Side-chain changes in a minibinder against an archaeal NAD(P)H dehydrogenase (quinone)

The starting design was a 64-residue minibinder that laid its first and third helices against a mostly helical face of an archaeal NAD(P)H dehydrogenase (quinone). All structures and effects on binding described here were computed, not measured.

Target sequence: MAKKLAIIYGTGFGNTGLMAKAIEEGARDSGLDVLIKKVDEATPADVENADAIEIGLATYKGAGMPSVIKYVESLAKVPLKNKVGTAFGSYGWSGEGPIFITKVLSSYGMSVIEPPLRIKRIPEEEGLEECRTLGRLLAEKLKK

Starting binder sequence: QEDFYANFSPEEQQDYIWLARILAKRQKKKGNKKYKKLRRLRKKAKKDPENFPELFEYMRKLAQ

Predicted structure:
């Protein structure tokens, strides 16, 4: 049975969404079953059946970070033990958001991949390829 | 640096203060002395924005 990846992301200028789609591409190309949702459309149930979780956030003023923090807080009672993943995102001048979210996810019991993938401003082709590589890495980590 | 912190809006500061609360709650269960310092710095930053840099730098240190 195919392993499942849930990608839940918030974006303001679209850059984190581009990263999310590239992660999805790499993961699907490597055989993962992918659920991808904007954070405003997601519930904790969306990750309960996932084997891997990727949480995307932009760290810009007004760029949807509160919605992502709220969603991650809602995961406190979801069983995340045995799931793998991390945060990712684009940023303007402070990129600590994905780092701190990754620490929250680790504190919930998830096996986290560090460091989280962060791209300043617009992901260029090299950055998008890093995102595809992350998707492929998740598939490898889920294999026996 | 002071220039770095000049770019943080009040809304961004509140977001990081929110994250600090979540992290502090999880560390409390482990009996961690880092939880006590994080909680104190978070309370200071909530009370007075001049204290936000100290909170943020401590969060960065904990994340290393």
């Amino acid at each position: 049975m195919a392993k499942k990846l849930a990608i839940i992301y918030g974006t303001g200028f679209g850059n984190t969404g581009l990263m999310a789609k590239a992660i999805e591409e790499g993961a699907r190309d490597s055989g993962l079953d992918v659920l991808i949702k904007k954070v405003d459309e997601a519930t904790p149930a969306d990750v309960e059946n996932a084997d891997a979780i990727e949480i995307g956030l932009a760290t810009y003023k007004g760029a949807g970070m509160p919605s992502v923090i709220k969603y991650v807080e809602s995961l406190a009672k979801v069983p995340l033990k045995n799931k793998v993943g991390t945060a990712f995102g684009s940023y303007g001048w402070s990129g600590e958001g994905p780092i701190f979210i990754t620490k929250v996810l680790s504190s919930y019991g998830m096996s986290v991949i560090e460091p989280p993938l962060r791209i300043k401003r617009i992901p260029e082709e090299e950055g998008l390829e890093e995102c595809r590589t992350l998707g492929r890495l998740l598939a490898e980590k889920l294999k026996k | 640096q002071e220039d770095f912190y000049a770019n943080f809006s009040p809304e961004e500061q509140q977001d990081y203060i929110w994250l600090a609360r979540i992290l502090a709650k999880r560390q409390k269960k482990k009996g961690n002395k880092k939880y006590k310092k994080l909680r104190r710095l978070r309370k200071k930053a909530k009370k007075d924005p001049e204290n936000f840099p100290e909170l943020f730098e401590y969060m960065r240190k904990l994340a290393q």

In the first helix, binder Leu19 sat against a hydrophobic patch formed by target Ile69, Phe100 and Ile101, with binder Tyr16, Trp18, Ile22 and Leu23 covering the surrounding surface. The third helix also leaned on target Phe100. Binder Arg21 and Arg60 formed salt bridges with target Glu73 and Glu96, respectively, and the binder's N-terminal loop lay beside the target loop carrying Trp93 and Ser94. Each trial changed the best binder so far, called the reference, and was compared with it.

In trial 1, the Leu19Ile + Arg26His variant was predicted to gain affinity. Ile19 met the same hydrophobic patch as leucine had. His26, farther along the first helix, stayed against target Ser107 and Tyr108, though here without arginine's hydrogen bond to the Ser107 backbone. The contacts did not explain the gain, and neither change could be credited alone. Both were carried forward.

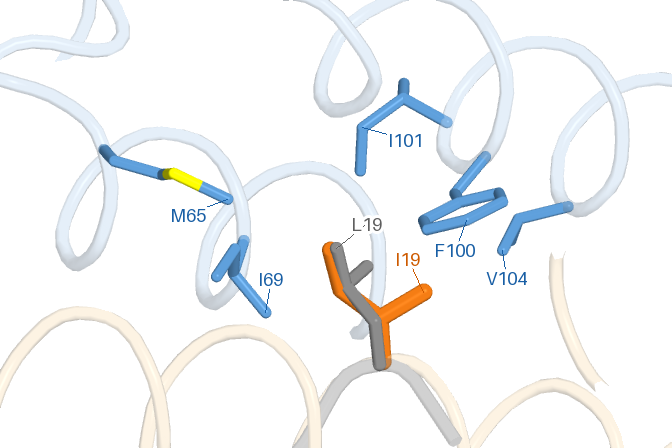
Leu19Ile beside target Ile69, Phe100 and Ile101, with the old side chain in gray, the new one in orange and target residues in blue. Here and below, any dashes link polar atoms that lie close in one sampled model; a bond that most other predictions lack is treated as absent in the text.

In trial 2, our model estimated that His26Leu + Phe56Lys greatly diminished binding. The variant could not be placed reliably on the target. In the reference, His26 touched target Ser107 and Tyr108, while Phe56, in the third helix, rested against target Glu96 and Phe100. Lysine might have paired with the glutamate, but was plausibly a poor substitute for a ring beside Phe100.

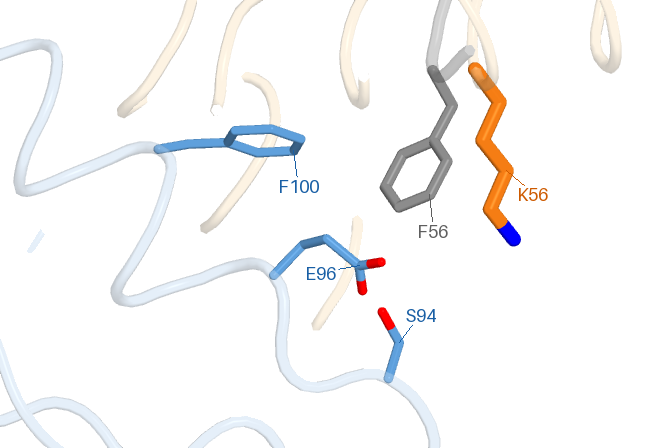
Phe56Lys laid onto the earlier design's pose, with target Ser94, Glu96 and Phe100.

In trial 3, the model indicated that Phe4Tyr + Phe8Met strengthened the interface. In the binder's N-terminal loop, Phe4 had only grazed target Trp93. Tyr4 settled against target Trp93 and Ser94, made a backbone hydrogen bond with Trp93 and also hydrogen-bonded to Glu96. Met8 touched that target loop more lightly than Phe8 had, and binder Glu12 gained a hydrogen bond to the target Ser94 backbone. The added hydroxyl may have anchored the binder's loop while the slimmer methionine left it room. This variant became the reference.

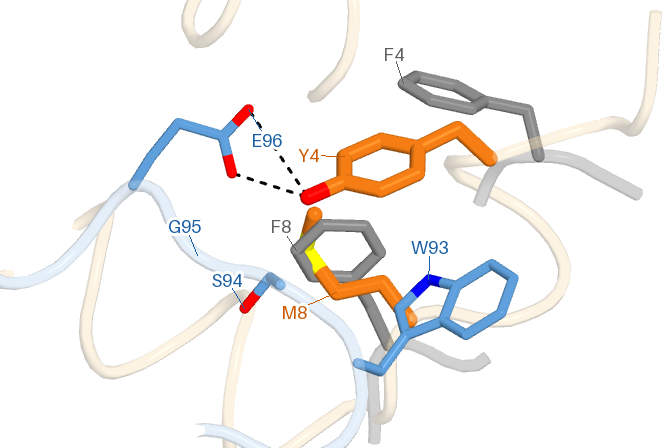
Phe4Tyr + Phe8Met beside target Trp93, Ser94, Gly95 and Glu96.

In trial 4, Trp18Phe + Ile19Leu pushed predicted binding downward. Phe18 kept tryptophan's contacts with target Pro66, Ile69 and Lys70 but, lacking the indole NH, lost the hydrogen bond to target Glu73. Leu19 covered the same patch as isoleucine. New contacts, including a salt bridge from binder Lys25 to target Glu73, did not compensate. Either the missing hydrogen bond or the altered branching at position 19 could have been responsible.

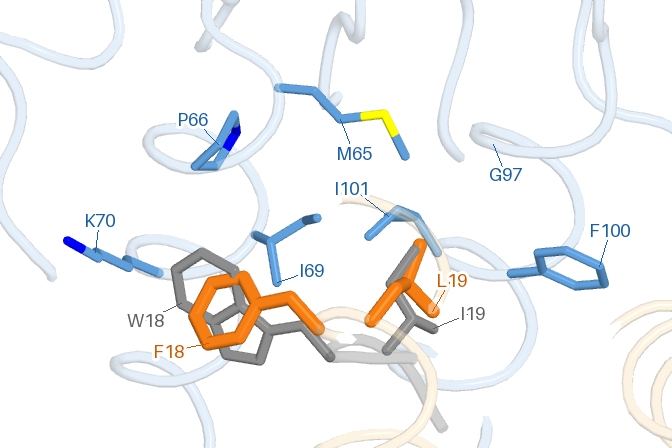
Trp18Phe + Ile19Leu with target Pro66, Ile69, Lys70, Phe100 and Ile101.

In trial 5, the Tyr4Ala + Met8Leu variant was modelled as engaging the target far less strongly than the reference did. Ala4 only brushed target Trp93 and Ser94 and made none of tyrosine's hydrogen bonds, while Leu8 remained as peripheral as methionine. Binder Glu12 lost its hydrogen bonds to target Ser94, although binder Tyr16 found new ones to the nearby target backbone. Removing the ring probably loosened this whole edge of the interface.

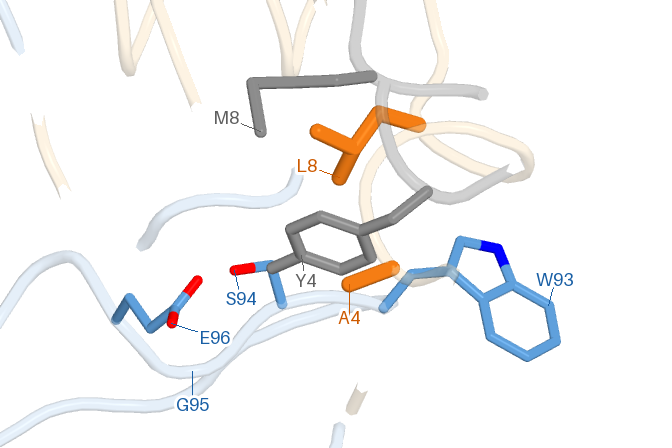
Tyr4Ala + Met8Leu next to target Trp93, Ser94, Gly95 and Glu96.

In trial 6, computed binding under Asp15Lys + Arg60Pro was severely impaired, and no dependable arrangement of the complex emerged. Asp15, in the first helix, had lain against target Met65, Pro66 and Ile69. Arg60 had paired with target Glu96 and touched Phe100. Proline cannot form that salt bridge and tends to disrupt helices, a plausible cause, although the charge reversal at position 15 may also have mattered.

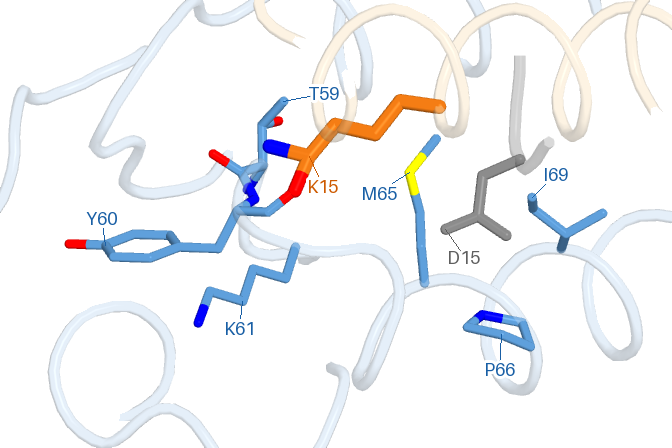
Asp15Lys with target Lys61, Met65, Pro66 and Ile69.

In trial 7, the Met8His + Tyr16Phe variant was expected to lose affinity. Tyr16 had hydrogen-bonded to target Ser94 and the Gly97 backbone, whereas Phe16 lay against target Met65, Glu96 and Phe100 without such bonds. His8 gained a hydrogen bond to target Ser94, but binder Tyr4 lost those to target Trp93 and Glu96. This suggested that a hydroxyl suited the boundary between the hydrophobic patch and the polar loop.

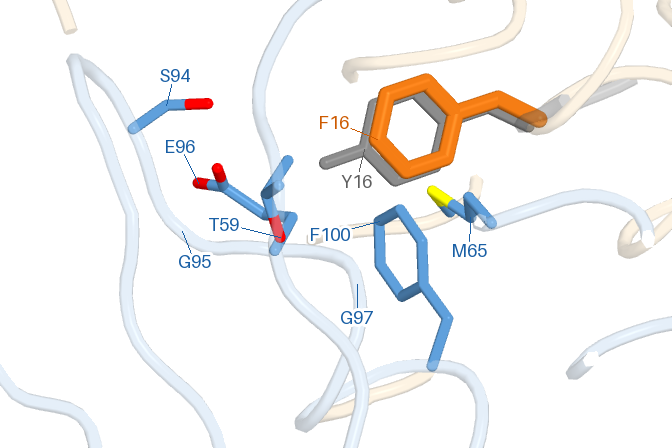
Tyr16Phe among target Met65, Ser94, Glu96, Gly97 and Phe100.

In trial 8, our model estimated that Tyr4Arg + Met8Trp sharply reduced binding. Neither new side chain held a consistent contact with the target, so tyrosine's interactions with target Trp93, Ser94 and Glu96 went unreplaced. Binder Glu12 and Tyr16 also lost contacts with target Ser94. Positive charge and aromatic bulk in the binder's loop apparently could not reproduce the fit of the original pair.

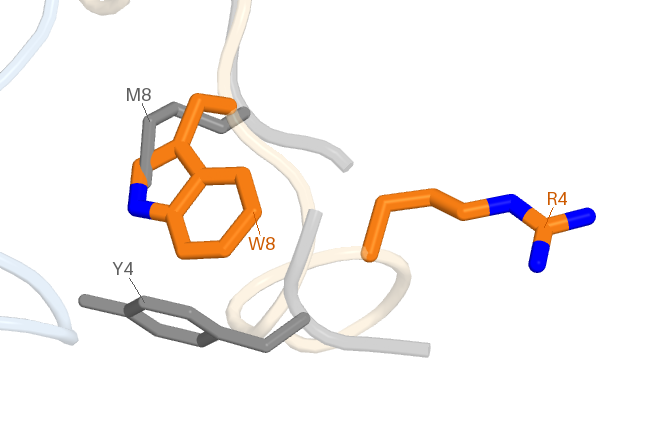
Tyr4Arg + Met8Trp, with the old binder laid onto the new pose and no target residue near enough to draw.

In trial 9, the model indicated that Met8Glu + His26Tyr greatly weakened the interface, and it gave no trustworthy placement of the binder. In the reference, His26 lay against target Ser107 and Tyr108 and by this stage also hydrogen-bonded to the Ser107 backbone. Tyrosine may have been too large there. Alternatively, a negative charge where Met8 had skimmed the target loop may have been unwelcome in the region of target Glu96.

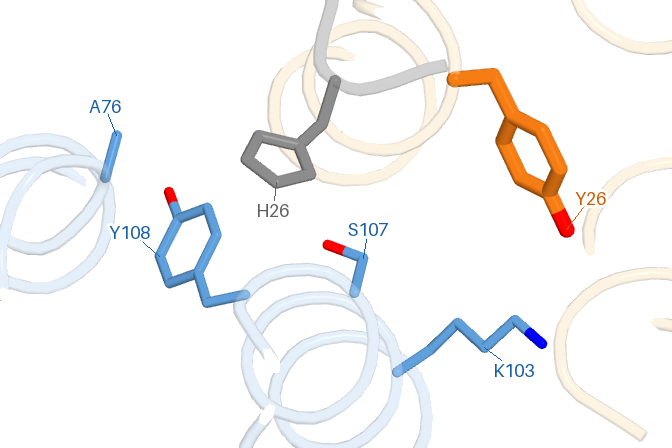
His26Tyr superimposed on the earlier design's pose, with target Ala76, Lys103, Ser107 and Tyr108.

In trial 10, Tyr16His + Ile19Val drove predicted binding steeply downward, leaving the bound position uncertain. Both changes shrank central side chains: Tyr16 had stretched from target Phe100 to Ser94, and Ile19 had covered target Ile69, Phe100 and Ile101. Histidine is shorter and more polar than tyrosine, and valine is a carbon smaller than isoleucine, so together they probably underfilled the interface.

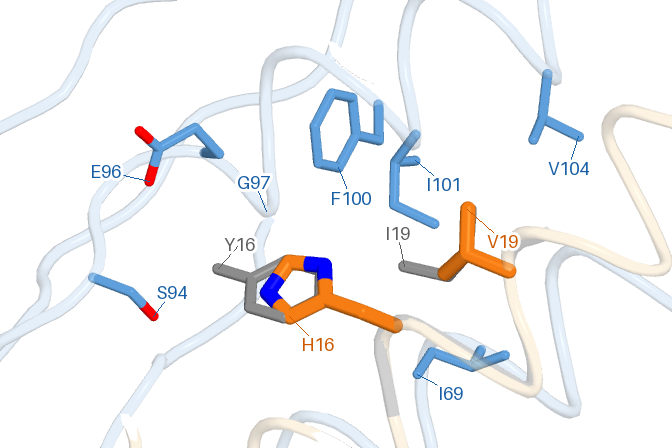
Tyr16His + Ile19Val laid onto the earlier design's pose, with target Ile69, Ser94, Phe100 and Ile101.

In trial 11, the Asp15Leu + Ala63Trp variant was computed to engage the target much less strongly than the reference did. Leu15 retained contact with target Ile69 but not Met65 or Pro66. At the end of the third helix, Ala63 had touched target Phe100, whereas Trp63 lay on target Ile99 and Lys103. Binder Glu12 also lost a hydrogen bond to target Ser94. The bulky indole may have shifted how the binder sat.

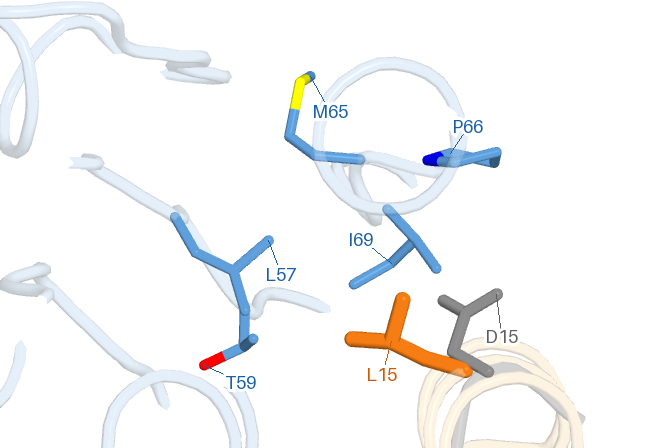
Asp15Leu with target Thr59, Met65, Pro66 and Ile69.

In trial 12, modelled binding under Glu12Leu + Trp18Leu was heavily impaired, and the complex was too uncertain to interpret. In the reference, Glu12 hydrogen-bonded to target Ser94, while Trp18 covered target Pro66, Ile69 and Lys70 and hydrogen-bonded to Glu73. Leucine side chains cannot make these bonds, so the first helix presumably lost polar anchors on either side of the hydrophobic patch.

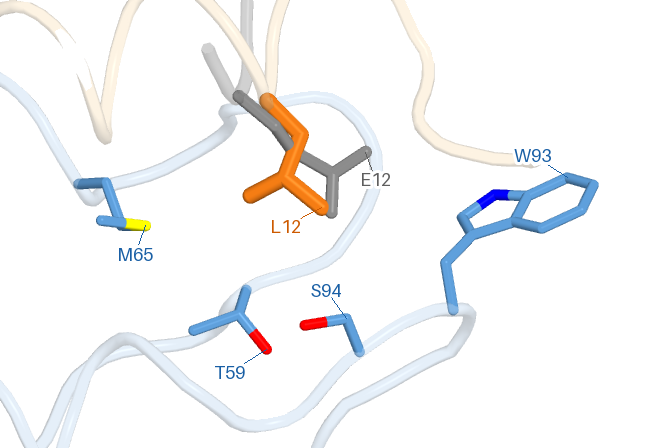
Glu12Leu near target Thr59, Met65, Trp93 and Ser94.

In trial 13, the Asp15Leu + His26Lys variant was predicted to lose affinity. This time Leu15 kept aspartate's contacts with target Met65, Pro66 and Ile69. Lys26 stayed against target Ser107 and Tyr108 but lacked histidine's hydrogen bond. Binder Tyr4 and Glu12 also lost hydrogen bonds to the target loop. The milder decline suggested that Asp15Leu alone did not account for the large loss in trial 11.

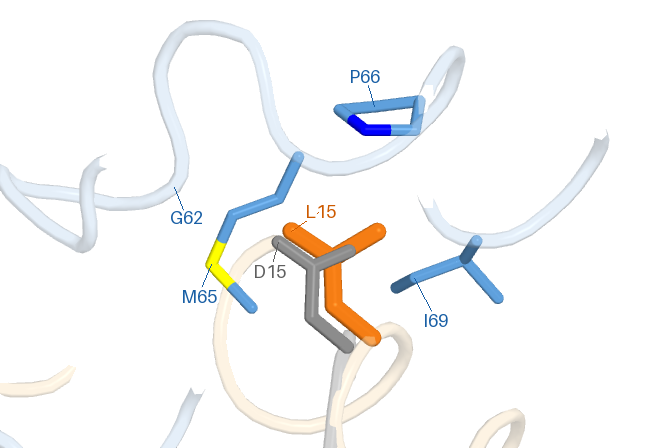
Asp15Leu beside target Gly62, Met65, Pro66 and Ile69.

In trial 14, Glu2Val + Met8Gln moved expected binding downward. Position 2 had no persistent target contact with either side chain, and Gln8 merely skimmed target Ser94. The clearer differences lay nearby, where binder Tyr4 came away from target Trp93 and binder Glu12 lost its bond to the target Ser94 backbone. The changes may therefore have acted indirectly, through the shape of the binder's loop.

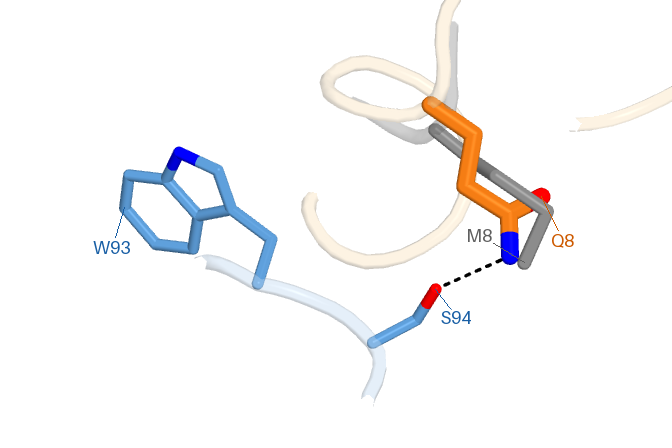
Met8Gln with target Trp93 and Ser94.

In trial 15, the Tyr4Ala + Arg60Leu variant was predicted to hold the target less strongly than the reference did. Ala4 again made only glancing contact, and binder Glu12 and Tyr16 lost interactions with target Ser94. Leu60 still touched target Phe100 but could not form the salt bridge with Glu96. The contacts did not explain why this loss was smaller than in trial 5, which shared Tyr4Ala.

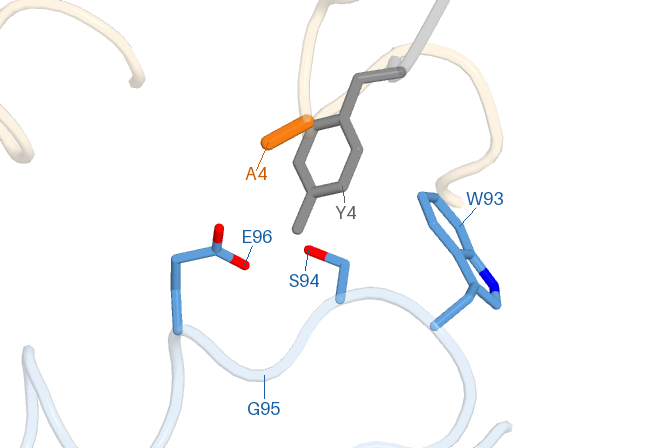
Tyr4Ala beside target Trp93, Ser94, Gly95 and Glu96.

In trial 16, our model estimated that Glu11Trp + Phe56His diminished binding. Early in the first helix, Trp11 rested on target Lys61 and Gly62, where glutamate had hardly reached Lys61. His56 kept phenylalanine's neighbours and added a hydrogen bond to target Glu96. However, binder Tyr4 lost its own bond to that glutamate, and binder Glu12 lost one to target Ser94. The new contacts seemed to come at the expense of more useful ones.

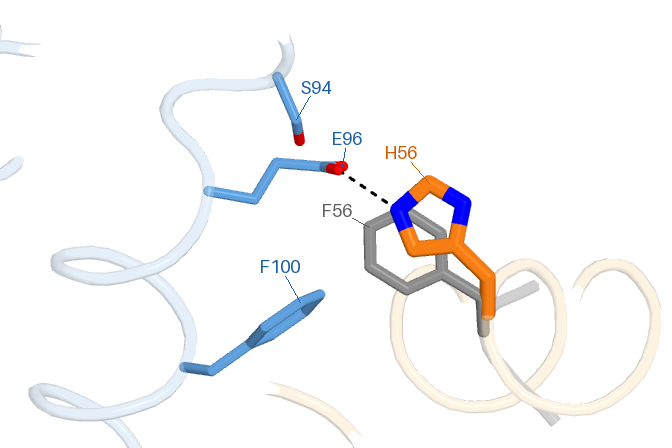
Phe56His with target Ser94, Glu96 and Phe100.

In trial 17, the model indicated that Glu2Gly + Tyr4Asn weakened the interface. Gly2, like glutamate, made no lasting target contact. Asn4 still touched target Trp93 but lacked tyrosine's hydrogen bonds, and binder Glu12 and Tyr16 again lost contacts with target Ser94. Although polar, asparagine was probably too short to span target Trp93 and Glu96.

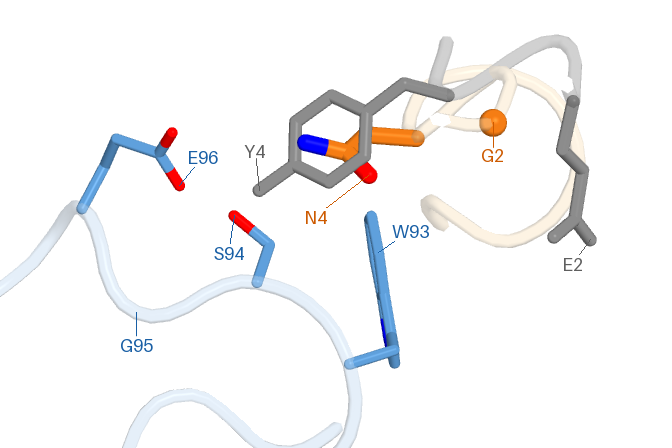
Glu2Gly + Tyr4Asn with target Trp93, Ser94, Gly95 and Glu96.

In trial 18, predicted binding under Met8Leu + His26Asn was impaired. Asn26 remained against target Ser107 and Tyr108, hydrogen-bonding to the serine's side chain instead of its backbone. Leu8 lost even methionine's light contact, binder Glu12 lost its bonds to target Ser94, and binder Tyr16 no longer pressed against target Gly97. Loosening around the target loop was a possible cause, though the changes were not separated.

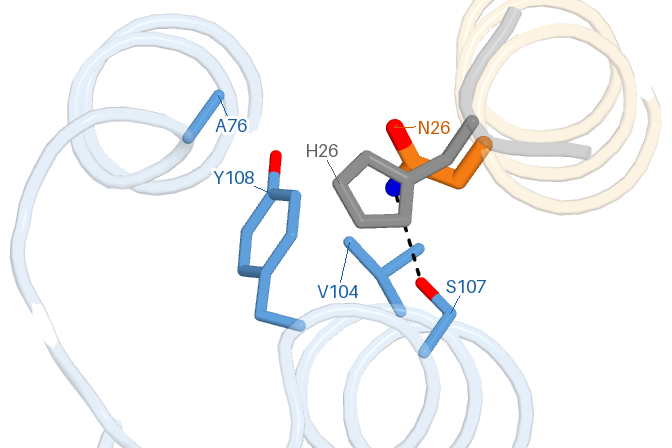
His26Asn near target Ala76, Val104, Ser107 and Tyr108.

The best design overall came from trial 3 and carried Phe4Tyr + Phe8Met + Leu19Ile + Arg26His. Its predicted binding was far better than that of the starting design, and its interface was modelled with confidence.

Final binder sequence: QEDYYANMSPEEQQDYIWIARILAKHQKKKGNKKYKKLRRLRKKAKKDPENFPELFEYMRKLAQ

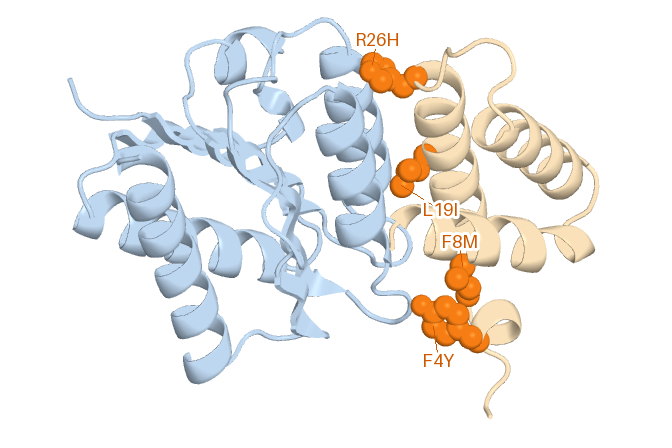
The whole final complex, with the target in pale blue, the binder in pale orange and side chains that differ from the start as orange spheres.

Taken together, the predictions favored a hydrophobic centre bordered by well-placed hydrogen bonds, although every trial paired its changes, so preferences at single positions remained inferences. At the centre, binder Ile19 covered target Ile69, Phe100 and Ile101, and Phe56 of the binder added a nonpolar ring. Binder Ile22, Leu23 and Met59 extended this surface but were never varied. Around it, the favored design used aromatic side chains that also donate hydrogen bonds: binder Tyr4 to target Glu96, Tyr16 to target Ser94 and Gly97, Trp18 to target Glu73, and His26 to target Ser107. Binder Glu12 held target Ser94, and binder Arg21 and Arg60 complemented the target's glutamates.

The predictions disfavored variants that removed those hydrogen-bonding groups, shrank the central side chains, made position 56 polar, replaced Asp15, or put proline or extra bulk near the end of the third helix. They also favored keeping binder Met8 despite its light contact. The most recurrent feature of variants with weaker predicted binding was a loosened hold on target Trp93 and Ser94, for which new contacts elsewhere did not compensate.